# A minibinder on the edge of a phosphoesterase sheet

The starting design was a 68-residue minibinder that lay along an exposed strand of its target, a phosphoesterase from Pseudomonadota.

Target sequence: MPDNLRVVIVSDTHGELDERIAREAVASDLVVHAGDVGSREVLDALQPRAGRLIAVRGNNDVREKWHAGDWNLLDSLPWETRVTLPGGDLVVVHGHHYGNPGRCHARMRRDFSDARLVVYGHSHRECADRLGSPWILNPGAAGRVRTFGGPSFSLLMVRGSRWQVETRRFPLLQGTPAGKRRRAARV

Starting binder sequence: MLKEVKIKDGDMEVSVFLTEEGKVRKVEIKNALYIEIERKKDELIVTTASGKQFVIRKVGDKFVAEEK

In silico complex, binder last:
Amino acid sequence: MPDNLRVVIVSDTHGELDERIAREAVASDLVVHAGDVGSREVLDALQPRAGRLIAVRGNNDVREKWHAGDWNLLDSLPWETRVTLPGGDLVVVHGHHYGNPGRCHARMRRDFSDARLVVYGHSHRECADRLGSPWILNPGAAGRVRTFGGPSFSLLMVRGSRWQVETRRFPLLQGTPAGKRRRAARV
Amino acid sequence: MLKEVKIKDGDMEVSVFLTEEGKVRKVEIKNALYIEIERKKDELIVTTASGKQFVIRKVGDKFVAEEK
């Protein structure tokens, strides 16, 4: 395991990945997707050139919303993943089993007390809670749906046993379509 | 109860935790940055960075992994 890692952390793409975030993912050592992936195409776009991709299942990652040709991949997505890195364990969950944001950090700390960082999604709202152990991180939404000020992702830099986390947000692209949930009134 | 299956490929260790029905609940990965898991009917196919494939299937009340 390398002592210096760049980890790109994304969530809640719902079938569409922001291209600026995709470029960051391709250049990383590890990509983590915290669920509500939405399609195989998102995972393909996140695949790092020389690194690895890990994804967990979100509450919207269901057969009804994925192409039937990709159900085998969908059915293989775990609800939880733990990766041992230099300096500690990274745990990834989507967060939908942990209640609302006011309670979920305490529940995650209770369940993952031996982790260094827990990453989740679900709310589409970025946050970095360093007030306890493990740290709790939500990278925000990395697609085009409910991004709350633009798509965002987090970067974890692992240098030996030192970890640094930051979250970056990109401006909304001009001409971006209104939400993906167009009513089906014309069909 | 979750059933644990371990895969080793060189220094890599992967633990896959499955329900009694065979659904993937949890994955733990050590000393590796790459695995790929794909469901094929009653089997899970795990591909490691070396390109080796392991098949996880139920045998009796246990899950076993065998290199393909």
């Amino acid at each position: 395991m390398p002592d210096n890692l760049r980890v790109v952390i994304v969530s809640d793409t719902h079938g569409e990945l922001d291209e600026r975030i995709a470029r960051e993912a391709v250049a990383s050592d590890l990509v983590v997707h915290a669920g509500d992936v939405g399609s195989r195409e998102v995972l393909d776009a996140l695949q790092p050139r020389a690194g690895r991709l890990i994804a967990v299942r979100g509450n919207n990652d269901v057969r009804e919303k994925w192409h039937a040709g990709d159900w085998n991949l969908l059915d293989s997505l775990p609800w939880e993943t733990r990766v041992t890195l230099p300096g500690g364990d990274l745990v990834v969950v989507h967060g939908h089993h942990y209640g609302n944001p006011g309670r979920c950090h305490a529940r995650m700390r209770r369940d993952f007390s031996d982790a260094r960082l827990v990453v989740y999604g679900h709310s589409h709202r970025e946050c970095a809670d360093r007030l306890g152990s493990p740290w709790i991180l939500n990278p925000g939404a990395a697609g085009r749906v409910r991004t709350f000020g633009g798509p965002s992702f987090s970067l974890l830099m692992v240098r030996g046993s030192r970890w640094q986390v930051e979250t970056r947000r990109f401006p909304l692209l001009q001409g971006t379509p209104a939400g993906k949930r167009r009513r089906a009134a014309r069909v | 109860m979750l059933k644990e299956v371990k895969i080793k490929d060189g220094d890599m260790e992967v633990s896959v935790f499955l329900t009694e029905e065979g659904k993937v609940r949890k994955v733990e990965i050590k000393n590796a940055l790459y695995i790929e898991i794909e469901r094929k009917k009653d089997e899970l196919i795990v591909t490691t960075a070396s390109g080796k494939q392991f098949v996880i299937r139920k045998v009796g009340d246990k899950f076993v992994a065998e290199e393909k």

The binder's third strand paired with the target through backbone hydrogen bonds from R25, V27 and I29 to target residues W79, E80, R82 and T84. On one flank, binder L33 and Y34 leaned on target R52. On the other, binder V24 met target P78, while binder I37 and R39 reached the helix carrying target N72, D75 and S76.

All structures and outcomes described here were predicted by a model, and none was measured. Every mutation was in the binder, and each variant was compared with the baseline, the best design up to that point.

## 1. A49E

A49E gave a predicted gain and became the baseline. Like the alanine, the glutamate only grazed target R52, so the contacts did not explain the result. A negative charge near that arginine may nevertheless have been favorable.

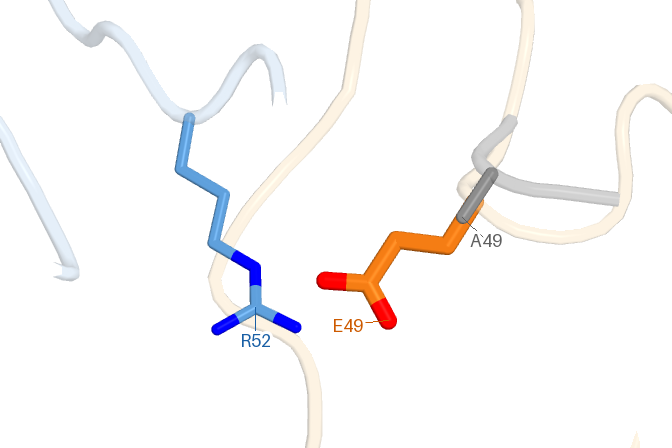
A49E beside target R52, with the old side chain in gray, the new one in orange and target residues in blue. In every panel, a dashed line is a polar contact in that particular model; the text follows the consensus of the predictions, so the two can differ.

## 2. K23E + R39K

K23E + R39K produced a predicted gain, and both mutations were carried forward. Loop position 23 had no stable contact with either side chain. In the fourth strand, the arginine had touched target N72 and formed a backbone hydrogen bond with it, whereas the lysine rested against target D75. That acidic neighbor plausibly suited lysine, but neither mutation could be credited alone.

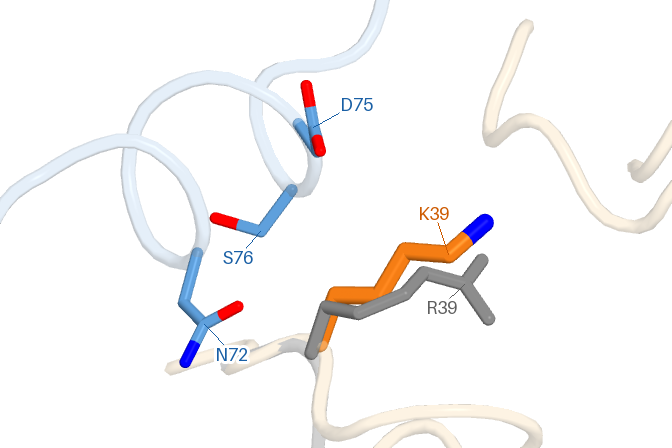
R39K with target N72, D75 and S76.

## 3. M12E + Y34F

M12E + Y34F left the prediction essentially unchanged, and the baseline stayed. Position 12, in the second strand, remained out of steady contact. Without the hydroxyl, the ring at 34 kept target R52 but lost target I54, suggesting that the hydroxyl was dispensable.

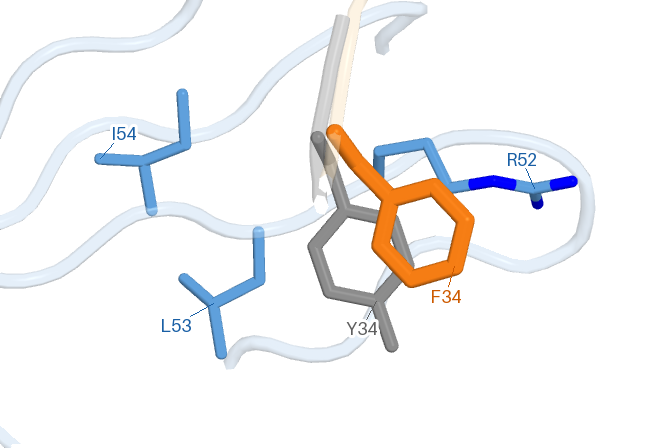
Y34F with target R52, L53 and I54.

## 4. V27S + E28D

V27S + E28D caused a large predicted loss, and the binder could not be placed reliably. In the baseline's pairing strand, V27 had covered target P78 and E28 had lain along target R82. Serine and aspartate are shorter and favor strands less, so they may have weakened both the packing and the strand itself.

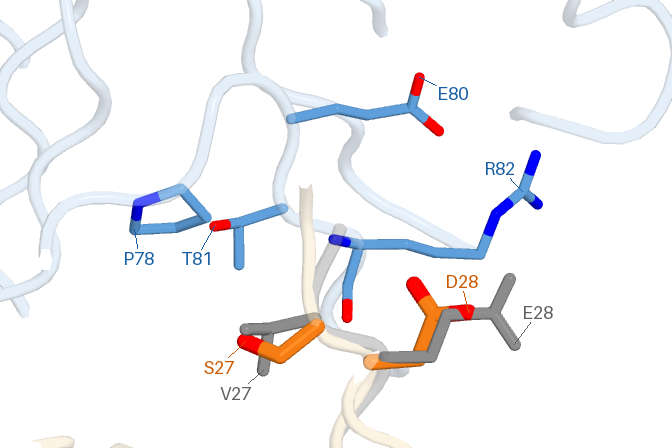
V27S + E28D laid onto the earlier design's pose, with target P78, E80, T81 and R82.

## 5. N31M + L33Y + K39S

A large predicted loss followed N31M + L33Y + K39S, with no dependable pose. Binder N31 had brushed target M1, L33 had contacted target M1 and R52, and K39 had met target D75. The mutations enlarged two loop residues and removed a positive charge, and their effects could not be separated.

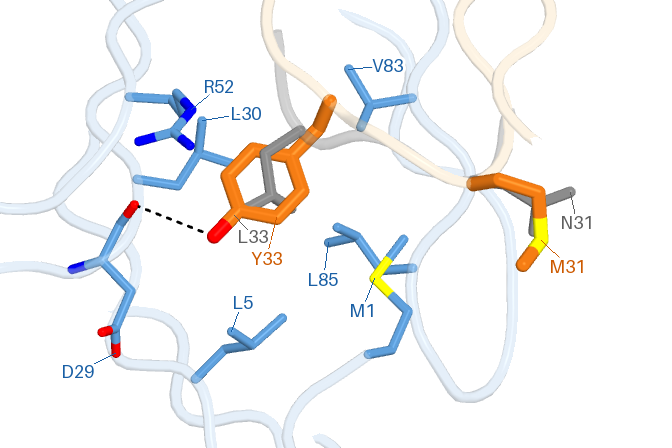
L33Y and N31M with target M1, L30, R52 and neighboring residues.

## 6. R25M + K26R + L33Y

R25M + K26R + L33Y resulted in a large predicted loss. M25 preserved the backbone pairing and the contact with target W79, and R26 added a salt bridge to target E80. Y33 reached target L30 and L85 as well as M1 and R52, and binder E23 gained a hydrogen bond to target W79. These richer contacts did not account for the loss, although tyrosine at 33 had now appeared in two poor variants.

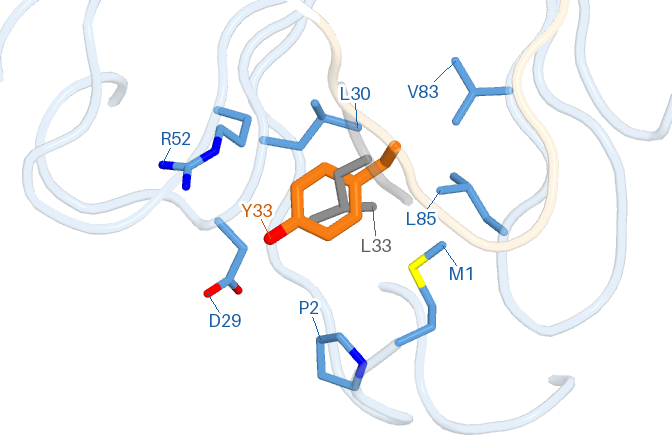
L33Y with target M1, L30, R52, L85 and nearby residues.

## 7. V24I + Y34F + E36K

V24I + Y34F + E36K brought a large predicted gain and became the baseline. The longer isoleucine touched target S76 in addition to P78, and F34 added target G51 to the tyrosine's contacts with R52 and I54. Position 36 made no lasting contact before or after. Elsewhere, binder K39 settled against target N72, and binder I37 lost its hydrogen bond and packing with target S76. Fuller nonpolar coverage of the flanks may have helped, but no mutation was isolated.

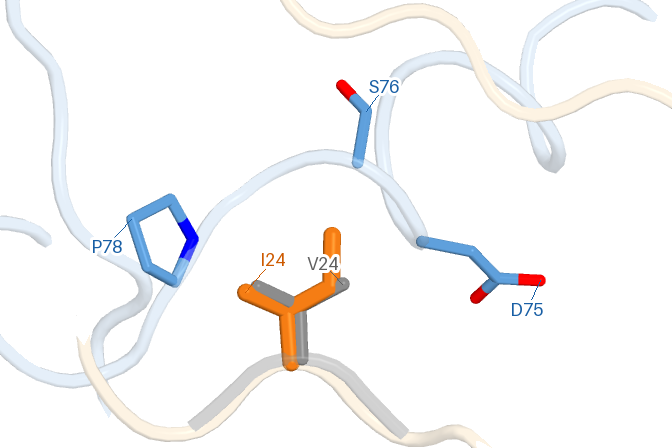
V24I with target D75, S76 and P78.

## 8. I24V + K30G + F34M

With I24V + K30G + F34M came a large predicted loss and no trustworthy placement. The mutations trimmed the side chain over target S76 and P78 and removed the ring beside target G51, R52 and I54. Binder K30 had only skimmed target T84, but a flexible glycine there could have loosened the end of the pairing strand.

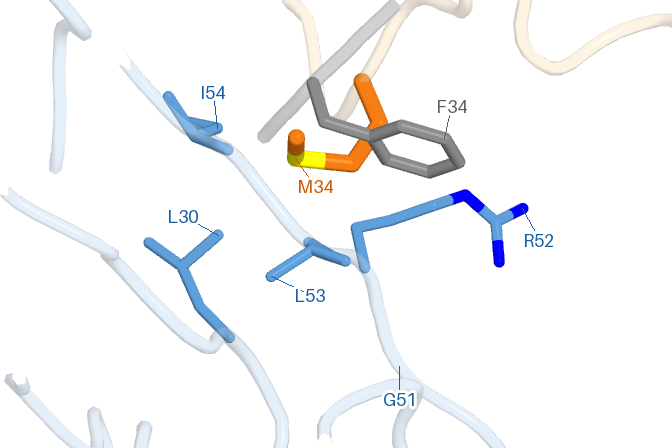
F34M with target L30, G51, R52, L53 and I54.

## 9. I29A + K39R

I29A + K39R led to a large predicted loss. Alanine retained the backbone bonds to target R82 and T84 but gave up the isoleucine's contact with target V83, while R39 only grazed the target helix. Binder F34 lost target I54, and binder E28 came close to the like-charged target E80. Backbone pairing alone appeared insufficient, though the arginine may have shared in the loss.

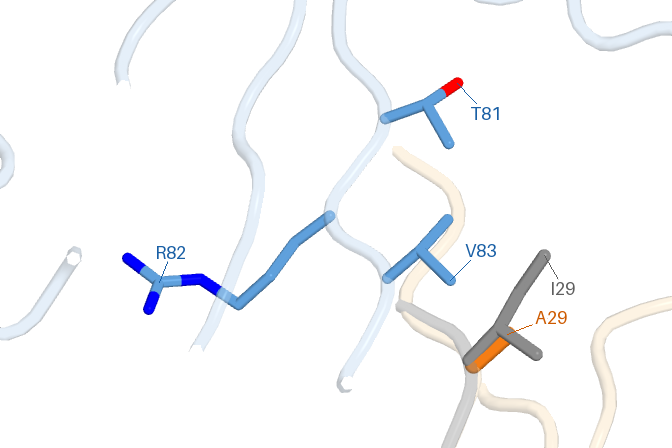
I29A with target T81, R82 and V83.

## 10. I24K + A32M + E49K

I24K + A32M + E49K incurred a large predicted loss, leaving the pose uncertain. Lysine replaced a nonpolar residue over target P78, and methionine added bulk where alanine had lightly met target M1, V83 and T84. Binder E49, which formed a salt bridge with target R52 in this baseline, had its charge reversed. Any of these could have been costly.

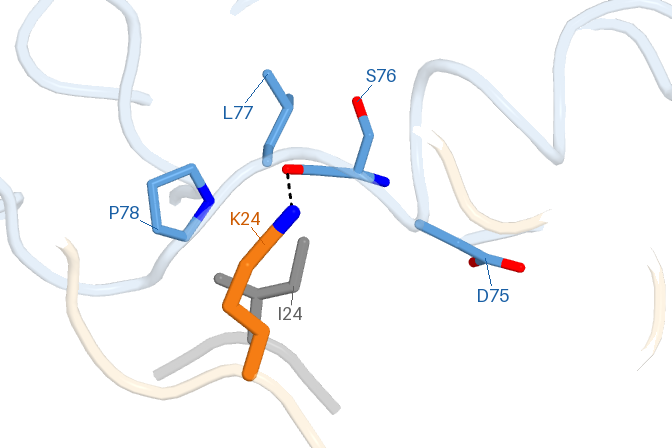
I24K with target D75, S76, L77 and P78.

## 11. E49Y

E49Y gave a predicted loss. The salt bridge to target R52 disappeared, and the tyrosine found no steady partner. Since glutamate had also outperformed alanine, this loop position seemed to favor a negative charge.

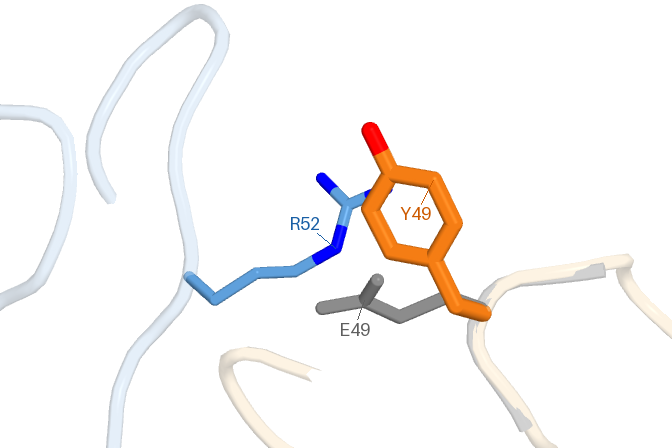
E49Y beside target R52.

## 12. I29D + K39D

For I29D + K39D the predicted loss was large, and no reliable complex emerged. One aspartate replaced the isoleucine against nonpolar target V83. The other replaced the lysine at target N72, close to acidic D75. Burial of a charge and repulsion between like charges were both plausible causes.

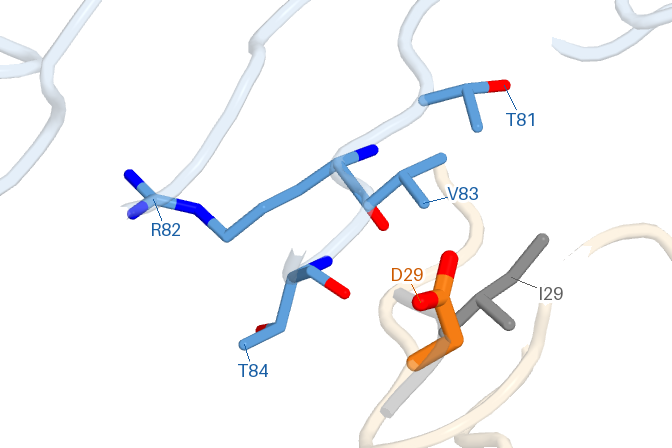
I29D laid onto the earlier design's pose, with target T81, R82, V83 and T84.

## 13. E23K + E28K + K39R

E23K + E28K + K39R ended in a predicted loss. K23 lacked the hydrogen bond that the baseline's glutamate made to target W79. K28 still lay along target R82, now pairing like charges, and R39 touched target D75 as well as N72. Binder I37 regained its backbone bond to target S76, while binder F34 lost target G51. The charge reversals offered a possible explanation, though not a separable one.

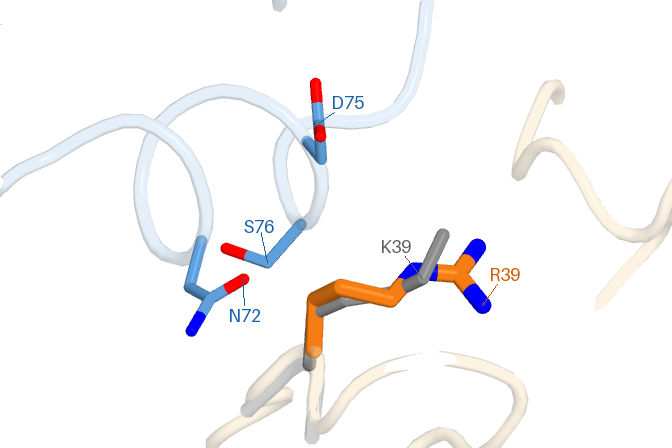
K39R with target N72, D75 and S76.

## 14. V27N + E28D

V27N + E28D registered a large predicted loss. Both positions kept their contacts, including the backbone bonds to target E80 and R82. The flanks loosened, however: binder F34 lost target G51, K39 lost target N72, and E49 lost its salt bridge. As with V27S + E28D, residues poorly suited to a strand may have unsettled the wider fit.

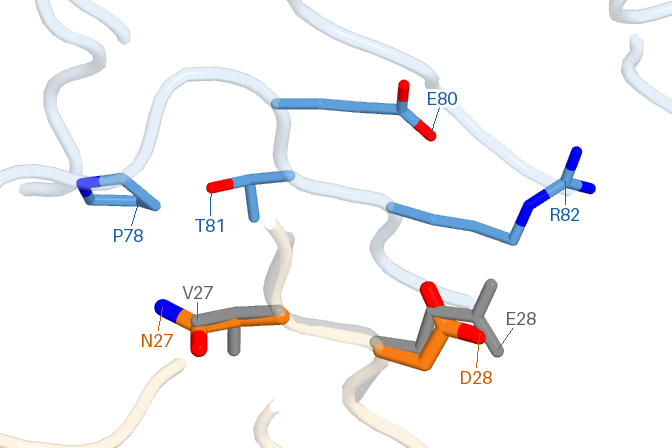
V27N + E28D with target P78, E80, T81 and R82.

## 15. F34M

F34M made no appreciable predicted difference and was not adopted. Methionine kept target R52 while giving up G51 and I54, so an aromatic ring appeared unnecessary. This pointed to the other mutations in variant 8 as the likelier source of that loss.

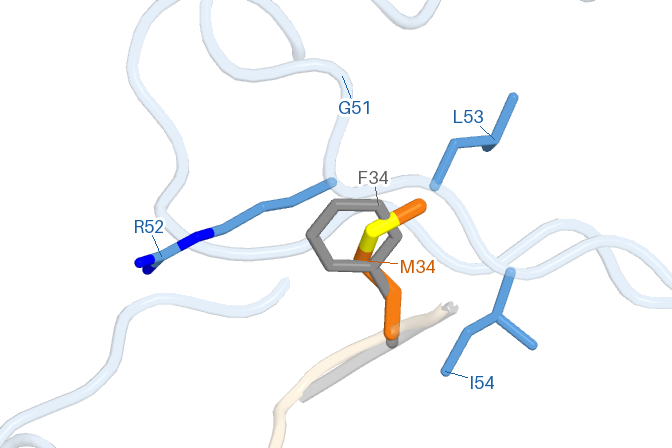
F34M with target G51, R52, L53 and I54.

## 16. I24L

I24L was neutral in the prediction, and the baseline stood. Leucine covered target S76 and P78 as isoleucine had, and binder I37 again touched target S76. Nonpolar size seemed to matter more here than the position of the branch.

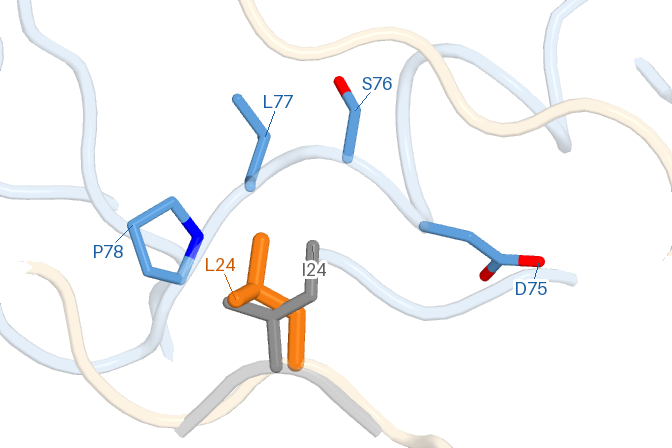
I24L with target D75, S76, L77 and P78.

## 17. A32T + L33F

A32T + L33F yielded a predicted loss. T32 kept only a faint contact with target M1, losing V83 and T84. F33 added target P2 and L85 to the leucine's M1, L5 and R52, but binder F34 lost target I54. Extra bulk may have displaced this loop, consistent with the earlier variants that enlarged 32 or 33.

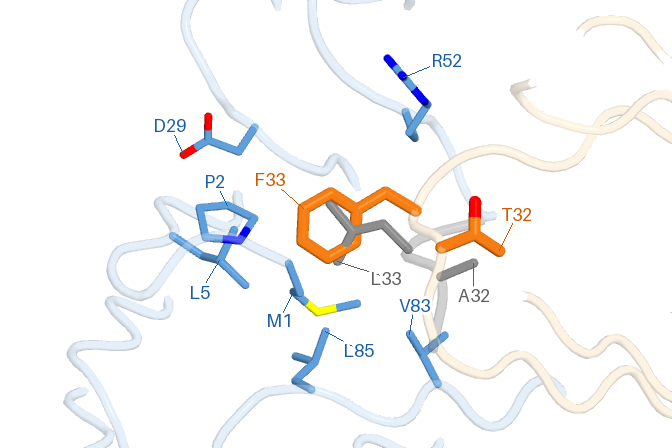
L33F and A32T with target M1, P2, L5, R52, V83, L85 and D29.

## What the predictions favor

The best design was variant 7, which carried K23E + V24I + Y34F + E36K + R39K + A49E. It showed a large predicted gain over the start, with a confidently modelled interface.

Final binder sequence: MLKEVKIKDGDMEVSVFLTEEGEIRKVEIKNALFIKIEKKKDELIVTTESGKQFVIRKVGDKFVAEEK

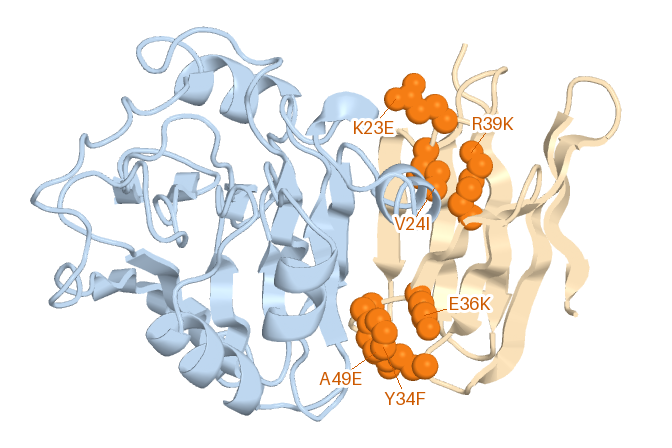
The final complex, with the target in pale blue, the binder in pale orange and side chains that differ from the start as orange spheres.

The predictions favored a binder strand spanning positions 25 to 29, hydrogen-bonded to the target's edge from W79 to T84. Its preferred side chains were valine at 27 over target P78, glutamate at 28 beside target R82, and isoleucine at 29 against target V83.

On one flank, they favored isoleucine or leucine at 24 over target S76 and P78, glutamate at 23 near target W79, and lysine at 39 by the target helix. On the other, target R52 was best met by leucine at 33, a sizable hydrophobic residue at 34 and glutamate at 49. The preference at 49 was the best supported, because single mutations tested it.

Variants fared worse when they put small or polar residues at 27 or 29, glycine at 30 or extra bulk at 32 or 33, or when they removed the acid at 49 or the positive charge at 39. Most of these mutations came in combination, so their individual costs remained inferences. Additional contacts did not by themselves ensure a predicted gain.